Client: The target is 2-amino-4-hydroxy-6-hydroxymethyldihydropteridine diphosphokinase from Eubacteriales.

Target sequence: MVRAYIALGSNQDNPREKIRTALQRMHEVDGITVRKVAPLYLTEPVGYEEQEWFYNTVAEIETALPPSELLAALQKIENHLGRVRTVRWGPRTIDLDIILYGDEKILEEDLQIPHPRFEERAFVLAPLKDLAPDMILPSGNKIGEALKRLTDKKFVCIDQKIW

Starting minibinder: MTEQEFKEFITKTLKELIKKGVTNYELLESLAERLAEYVLSAGDLSVEEVLDILEKIQSEFSGLPEADRKIVRQFTFPFNFIFAAYKKANQ

Predicted starting complex, target first:
Amino acid sequence: MVRAYIALGSNQDNPREKIRTALQRMHEVDGITVRKVAPLYLTEPVGYEEQEWFYNTVAEIETALPPSELLAALQKIENHLGRVRTVRWGPRTIDLDIILYGDEKILEEDLQIPHPRFEERAFVLAPLKDLAPDMILPSGNKIGEALKRLTDKKFVCIDQKIW
Amino acid sequence: MTEQEFKEFITKTLKELIKKGVTNYELLESLAERLAEYVLSAGDLSVEEVLDILEKIQSEFSGLPEADRKIVRQFTFPFNFIFAAYKKANQ
């Protein structure tokens, strides 16, 4: 069993309900156990490329699945919950991303662990810090100090116990 | 302000925004901020109560076209943010 951290995000209608459903579906996958879930956060859009608010959290899981199989399981959940998307390029209802998988580093075209630039994203670091307040990030930075450096980011905890 | 008064207030506001086709992102956020400040001053609703009520309201609009549902999110998400941020700042 390997400890992994999964970021969950939604900007669609009823985002809290969608995130809860995704968590339940993850927990039901053979080889995935949801252990802890951080509080739910709401974050302002980032830069000029993002124009939408997102609800975000992070789940700490234990998994027997190798990284590629874990990704496939998460993608299956995204596709099932994103039934509104009937074309390849349609919007997703929920986003599930592997942030960390034990101490592994994987740089493949369709699988990158640690998740690229997660240390620059308050919507990942804030809930991740709630789960692992003393974590040393892959960069070597302490998670609390890394989060403080994101001073132009606004985020707020809006639900203490989503799980 | 009571939970029922809050729900009626926001529902009426959203129906007007949809009826008028208000799609300007900055206007929706600015209105949400002003109304969140009003609700903060008018009563002692908790963050959980506001979140639950806004989620129920969002569900009531779930049958509308995406353009209208986007108006709802562009109002309710920043509303939630400001309300929660204010409450956290006063802990």
């Amino acid at each position: 069993m390997v400890r992994a951290y999964i970021a969950l995000g939604s900007n669609q209608d009823n985002p809290r309900e969608k995130i809860r459903t995704a968590l339940q579906r993850m927990h039901e996958v053979d080889g995935i156990t949801v252990r802890k879930v951080a509080p739910l956060y709401l974050t302002e859009p980032v830069g000029y490329e993002e124009q939408e608010w997102f609800y975000n959290t992070v789940a700490e899981i234990e998994t027997a699945l190798p990284p590629s199989e874990l990704l496939a399981a998460l993608q299956k959940i995204e596709n099932h919950l994103g039934r509104v998307r009937t074309v390849r390029w349609g919007p997703r209802t929920i986003d599930l991303d592997i942030i960390l998988y034990g101490d592994e580093k994987i740089l493949e075209e369709d699988l990158q662990i640690p998740h690229p630039r997660f240390e620059e994203r308050a919507f990942v670091l804030a809930p991740l810090k709630d789960l692992a307040p003393d974590m040393i990030l892959p960069s070597g930075n302490k998670i609390g100090e890394a989060l403080k450096r994101l001073t132009d980011k606004k985020f707020v905890c809006i639900d203490q116990k989503i799980w | 302000m009571t939970e029922q008064e809050f729900k009626e207030f926001i529902t009426k506001t959203l129906k007007e925004l949809i009826k008028k086709g208000v799609t300007n992102y900055e206007l929706l956020e600015s209105l949400a901020e002003r109304l969140a400040e009003y609700v903060l001053s008018a009563g002692d609703l908790s963050v959980e109560e506001v979140l639950d009520i806004l989620e129920k309201i969002q569900s009531e609009f779930s049958g509308l076209p995406e353009a209208d549902r986007k108006i709802v999110r562009q109002f309710t998400f920043p509303f939630n943010f400001i309300f929660a941020a204010y409450k956290k700042a006063n802990q």

Consultant: All the structures and effects we discuss are a model's predictions, plausible but unconfirmed by experiment.

Client: What does D52S+K70Y do to the binder?

Consultant: The predicted effect is strongly negative, and the mutant has no reliable placement on the target. Binder Asp52 forms a salt bridge with target Arg16, which neutral serine cannot keep, while binder Lys70 has no lasting contact. The lost charge pair is a plausible cause, but the new tyrosine may also contribute. The starting design remains the parent, the best design so far, on which each mutant is built.

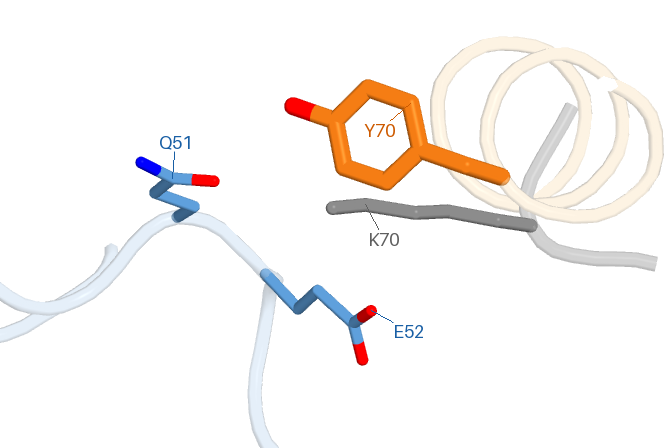
K70Y is shown near target Gln51 and Glu52, with the old side chain gray, the new one orange and target residues blue. The close-ups each come from a single predicted structure, whose polar contacts are dashed; only those that persist from model to model count as bonds in the text.

Client: How about Y25E+F77N?

Consultant: This pair is predicted to destabilize the complex greatly. Phe77, in binder helix 4, rests against target Asn11, Pro15, Trp53 and Tyr55, whereas Tyr25 in helix 2 only grazes target Gln51. The mutant's position is uncertain, but a small polar asparagine probably cannot replace a phenyl ring among proline and aromatic side chains. The two mutations' effects cannot be separated here.

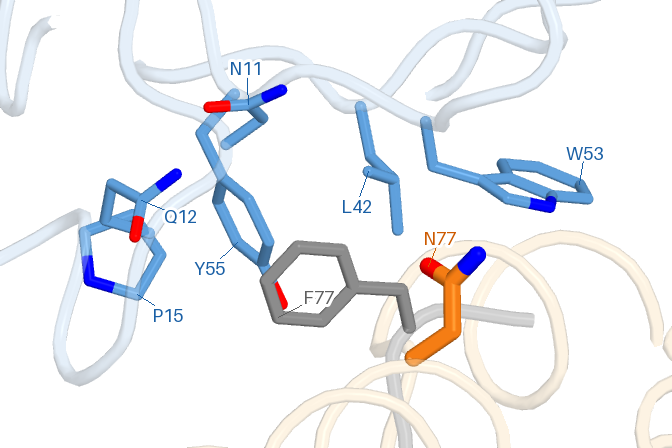
F77N is overlaid on the parent's pose near target Asn11, Pro15, Trp53 and Tyr55.

Client: What happens with R73T+F77K?

Consultant: It has a large negative predicted effect, with no dependable bound arrangement. Arg73 in binder helix 4 lies against target Gln12 and Asp13 and forms a salt bridge with the latter. Threonine lacks both the reach and the charge for that. Lysine at 77, meanwhile, brings a charge to the phenyl ring's largely nonpolar site. Either change could be damaging.

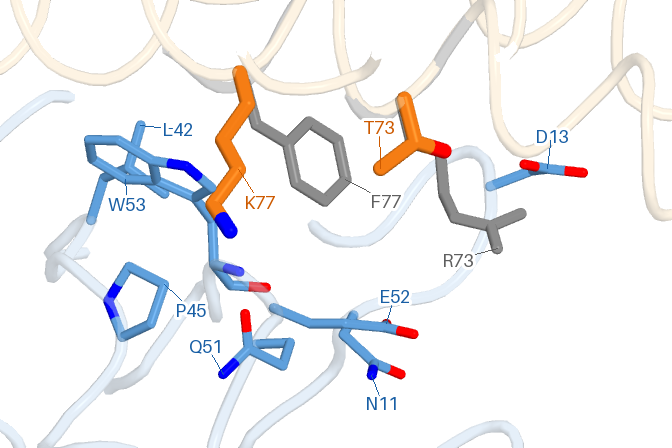
R73T+F77K is overlaid on the parent's pose near target Asn11, Asp13, Leu42 and Trp53.

Client: And A84P alone?

Consultant: It is predicted to destabilize the complex severely, leaving the docking unresolved. Binder Ala84 sits within helix 4 and touches target Val156. Proline has no amide hydrogen for a helical hydrogen bond, so it likely distorts the helix that supplies much of the interface.

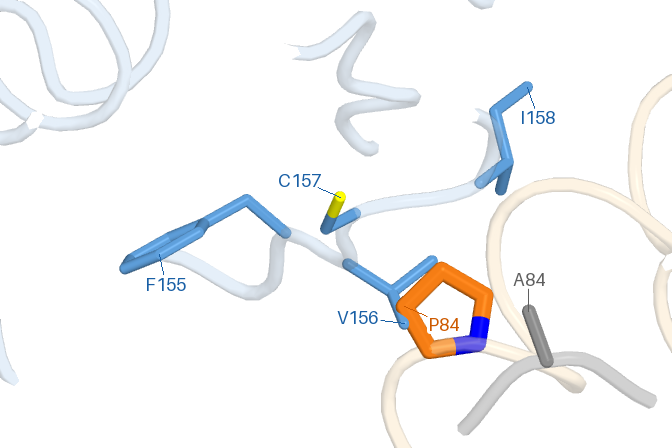
A84P is placed on the parent's pose beside target Phe155, Val156, Cys157 and Ile158.

Client: What does L51E do?

Consultant: The predicted effect is strongly negative. Leu51 in binder helix 3 nestles against target Arg16, Ile158 and Asp159, and with glutamate no clear binding mode emerges. Although glutamate could in principle pair with the arginine, burying a charge against isoleucine and near an aspartate probably costs more than it returns.

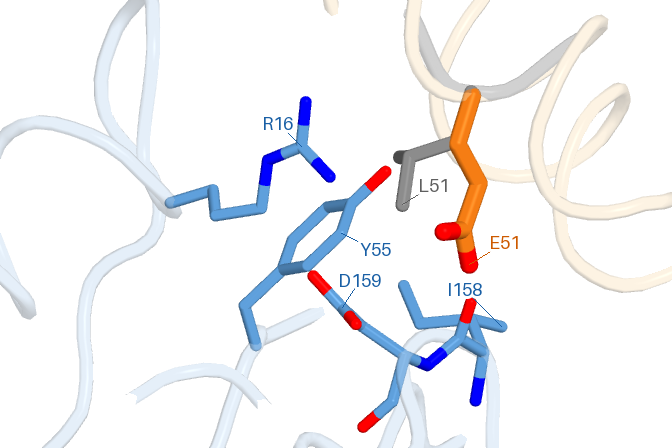
L51E is overlaid on the parent's pose near target Arg16, Ile158 and Asp159.

Client: How does Q58T fare?

Consultant: It is predicted to stabilize the complex, and this mutant becomes the parent. Gln58 in binder helix 3 only brushes target Asn14 and Pro15, whereas threonine settles against Asn14. A short, branched side chain has less freedom to lose on binding than a long, flexible one, which may explain why it suits this target loop.

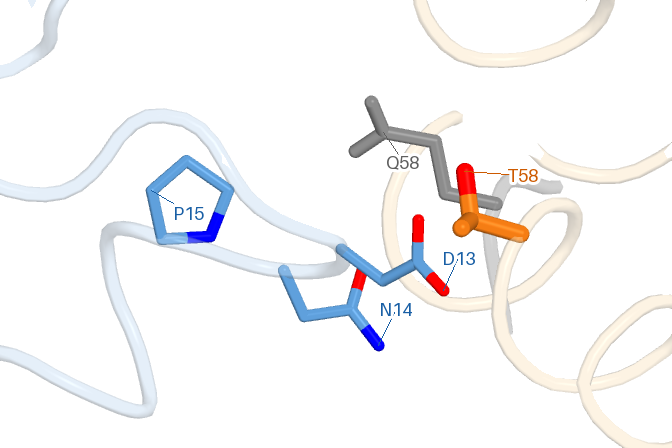
Q58T is shown beside target Asp13, Asn14 and Pro15.

Client: What about adding E48L?

Consultant: The predicted effect is essentially neutral, so the mutation is not kept. Glu48 in binder helix 3 has no steady target partner, and leucine reaches target Gln160. Binder Phe77 also picks up target Leu42 and Phe54. However, binder Arg69 and Arg73 both lose their salt bridges to target Asp13, with Arg73 leaving that residue to pair with target Glu52. The gains and losses may simply cancel.

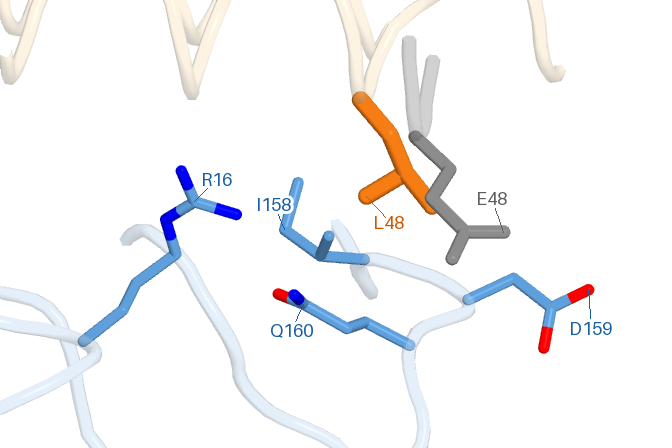
E48L is shown with target Arg16, Ile158, Asp159 and Gln160.

Client: What is the outcome for L51E+K88N?

Consultant: A large destabilization is predicted, and the binder cannot be placed reliably. In the parent, Leu51 touches target Arg16 and Ile158, while Lys88 in helix 4 makes no persistent contact. Since L51E alone is very unfavorable in the starting design, it could account for this result, which says little about Asn88.

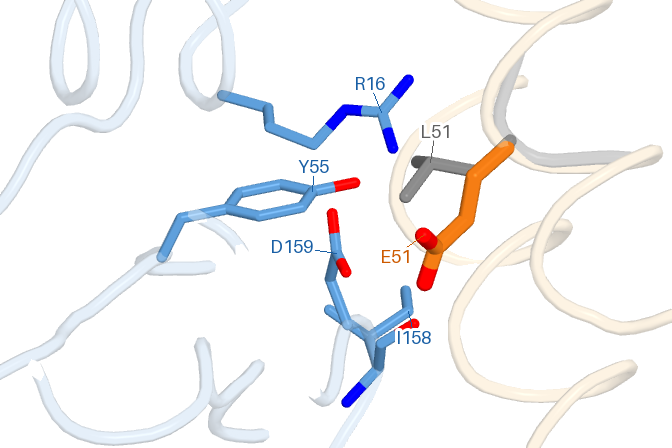
L51E is superimposed on the parent's pose beside target Arg16, Tyr55 and Ile158.

Client: And L51E+P78F?

Consultant: This mutant's predicted effect is also strongly negative, with no settled binding geometry. Besides losing the leucine, it replaces Pro78 in binder helix 4, which lies against target Trp53. Phenylalanine might crowd that tryptophan, but L51E obscures whatever it does.

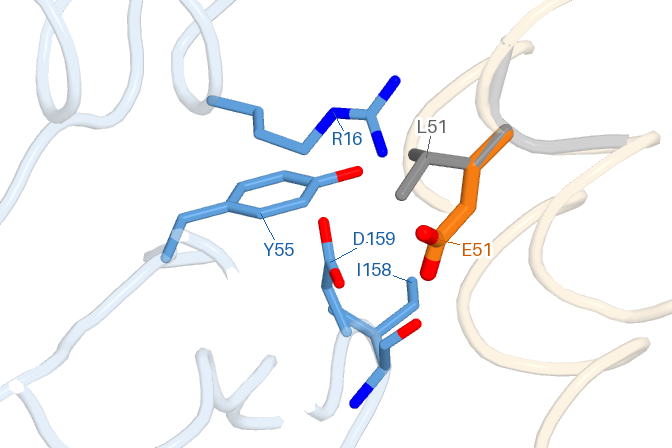
L51E is drawn on the parent's pose with target Arg16, Ile158 and Asp159.

Client: What comes of D52V+R73Y?

Consultant: Together they are predicted to destabilize the complex greatly, leaving the mutant's contacts uncertain. Each removes a charge used in a salt bridge: binder Asp52 pairs with target Arg16, and binder Arg73 with target Asp13. Tyrosine might still lean on target Gln12 as the arginine does, but it cannot supply the positive charge. Neither mutation can be singled out.

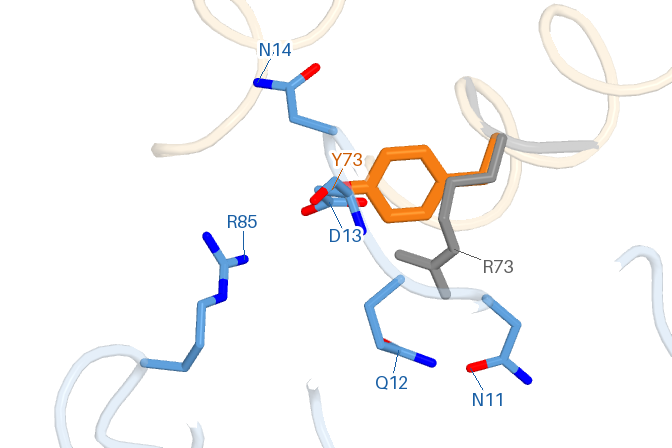
R73Y is overlaid on the parent's pose near target Gln12, Asp13 and Asn14.

Client: How does E29H+R73E compare with the parent?

Consultant: The predicted effect is negative and large, and no trustworthy pose results. Glu29 in binder helix 2 hydrogen-bonds to target Trp53, and histidine may not preserve that bond. At binder position 73, the reversed charge would turn attraction to target Asp13 into repulsion. That is a reasonable suspect, though it is not isolated.

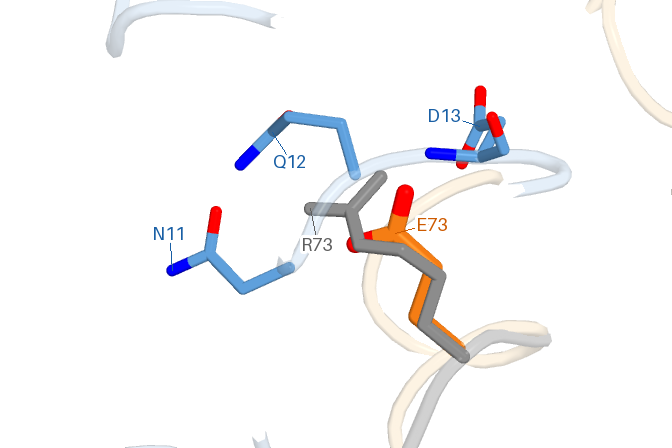
R73E is placed on the parent's pose beside target Asn11, Gln12 and Asp13.

Client: What about E29D+F81L?

Consultant: These are predicted to destabilize the complex sharply, and the binder's placement becomes unclear. Phe81 in binder helix 4 spans target Leu42, Glu44, Trp53, Lys154, Phe155 and Val156. Leucine is hydrophobic too, but probably cannot cover the same surface. Aspartate at 29 keeps the charge yet may fall short of target Trp53. Conserving chemical class does not guarantee conserving fit.

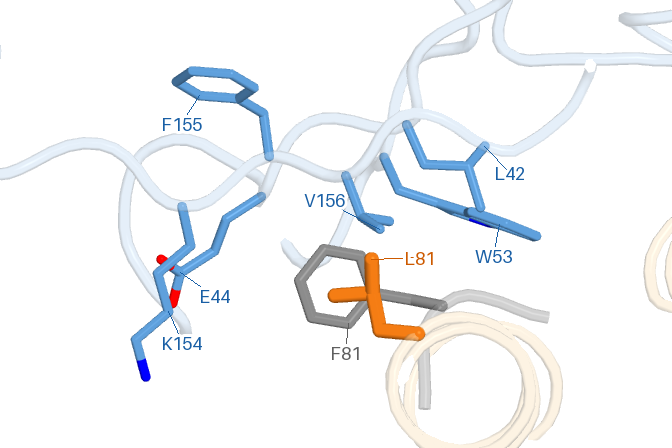
F81L is shown among target Leu42, Glu44, Trp53, Lys154, Phe155 and Val156.

Client: And D52I+F77W?

Consultant: A strongly negative effect is predicted, without a well-defined complex. Isoleucine at binder position 52 gives up the salt bridge to target Arg16. Tryptophan keeps position 77 aromatic, but may be too bulky beside target Trp53 and Tyr55. Because the mutations come together, tryptophan's own effect stays unknown.

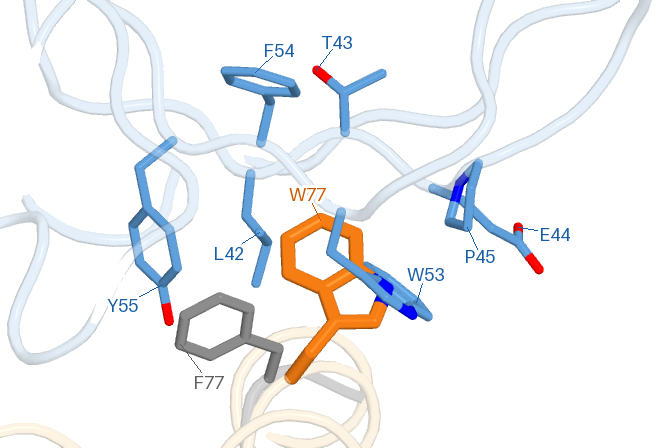
F77W is overlaid on the parent's pose near target Leu42, Trp53, Phe54 and Tyr55.

Client: What does L51E do by itself in the parent carrying Thr58?

Consultant: It is again predicted to destabilize the complex severely. The leucine's packing against target Arg16 and Ile158 is removed, and no credible docking replaces it. The same result with either Gln58 or Thr58 supports the inference that binder position 51 needs a nonpolar side chain.

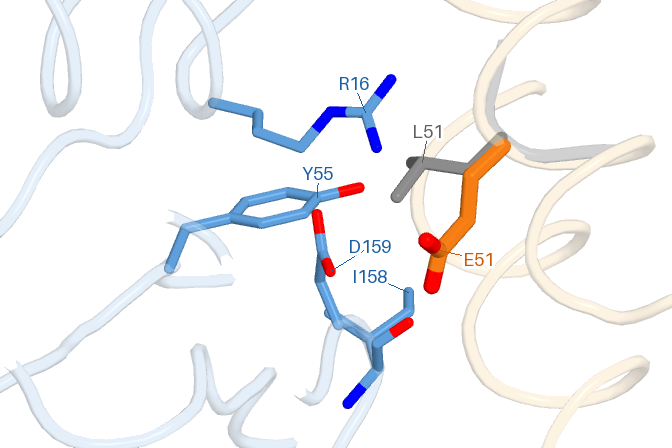
L51E is set on the parent's pose near target Arg16, Tyr55, Ile158 and Asp159.

Client: How about E29K+K88N?

Consultant: The predicted effect is positive, and both mutations join Q58T in the new parent. Where binder Glu29 hydrogen-bonds to target Trp53, Lys29 lies against that ring and forms a salt bridge with target Glu44. Lysine seems to suit both neighbors, offering a hydrocarbon stem and a positive tip. Binder Asn88 gains a hydrogen bond to the backbone of target Cys157, on a strand, where Lys88 has no stable contact. Either mutation or both could provide the benefit.

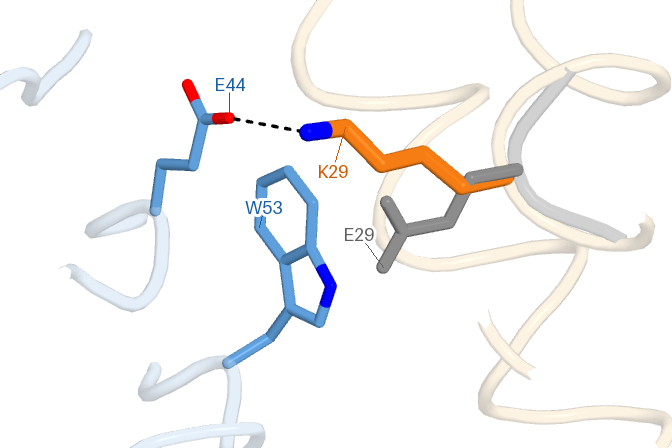
E29K is shown with target Glu44 and Trp53.

Client: What does F77L do?

Consultant: It is predicted to destabilize the complex greatly, so the parent stays. Leucine keeps the contacts with target Trp53 and Tyr55 but loses Asn11 and Pro15. Elsewhere, binder Tyr25 and Lys29 lose their packing against target Gln51 and Trp53 respectively, and binder Ser59 loses its hydrogen bond to target Asn14. A new salt bridge from binder Arg73 to target Glu52 does not compensate. This single mutation suggests that the phenyl ring both fills its site and seats the surrounding interface.

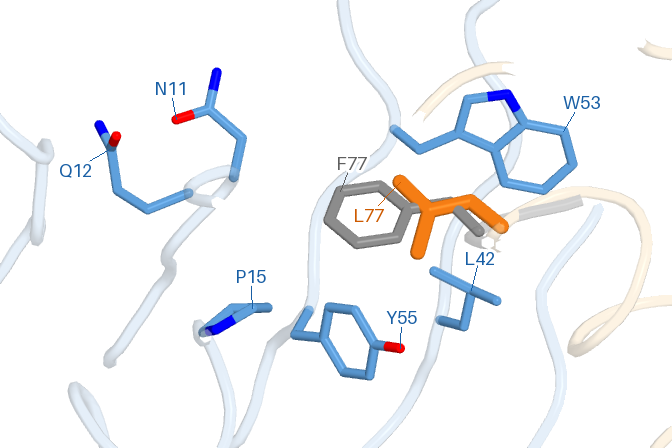
F77L is shown among target Asn11, Pro15, Trp53 and Tyr55.

Client: Which design is best overall?

Consultant: It is Q58T+E29K+K88N, whose predicted effect relative to the start is strongly positive and whose interface is modelled with confidence.

Its sequence: MTEQEFKEFITKTLKELIKKGVTNYELLKSLAERLAEYVLSAGDLSVEEVLDILEKITSEFSGLPEADRKIVRQFTFPFNFIFAAYKNANQ

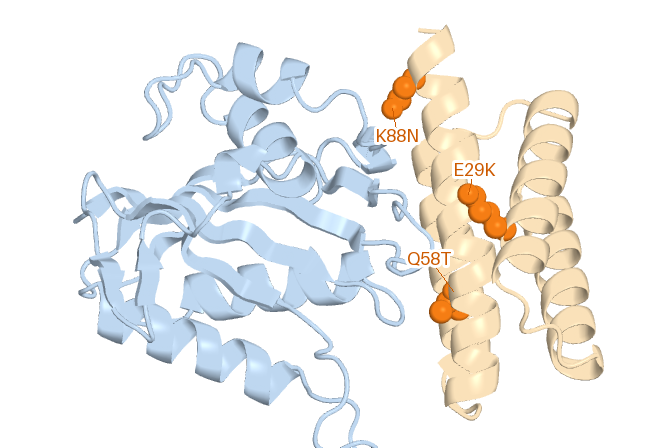
The whole final complex is shown with the target pale blue, the binder pale orange and the side chains changed by E29K, Q58T and K88N as orange spheres.

Client: So what does this target want from a binder?

Consultant: The predictions favor a hydrophobic center built on binder helix 4. Phe77 reaches from target Asn11 and Pro15 to Trp53 and Tyr55, and Phe81 covers the patch around target Leu42 and Val156. Binder Pro78 and Ala84 add compact contacts, and Asn80 hydrogen-bonds to target Tyr55. From helix 3, nonpolar Val47 and Leu51 cover target Ile158.

Around that center, they favor complementary charges: binder Asp52 and Glu55 facing target Arg16, binder Arg69 and Arg73 facing target Asp13, and binder Lys29 facing target Glu44. Small polar residues suit the edges, with binder Thr58 and Ser59 at target Asn14, and binder Asn88 at the backbone of target Cys157.

The clearest things to avoid in the binder are glutamate at 51, proline at 84 and leucine in place of Phe77, each unfavorable alone. The predictions also discourage shrinking Phe81 or removing the charges of Asp52 and Arg73, though that evidence comes only from paired mutations.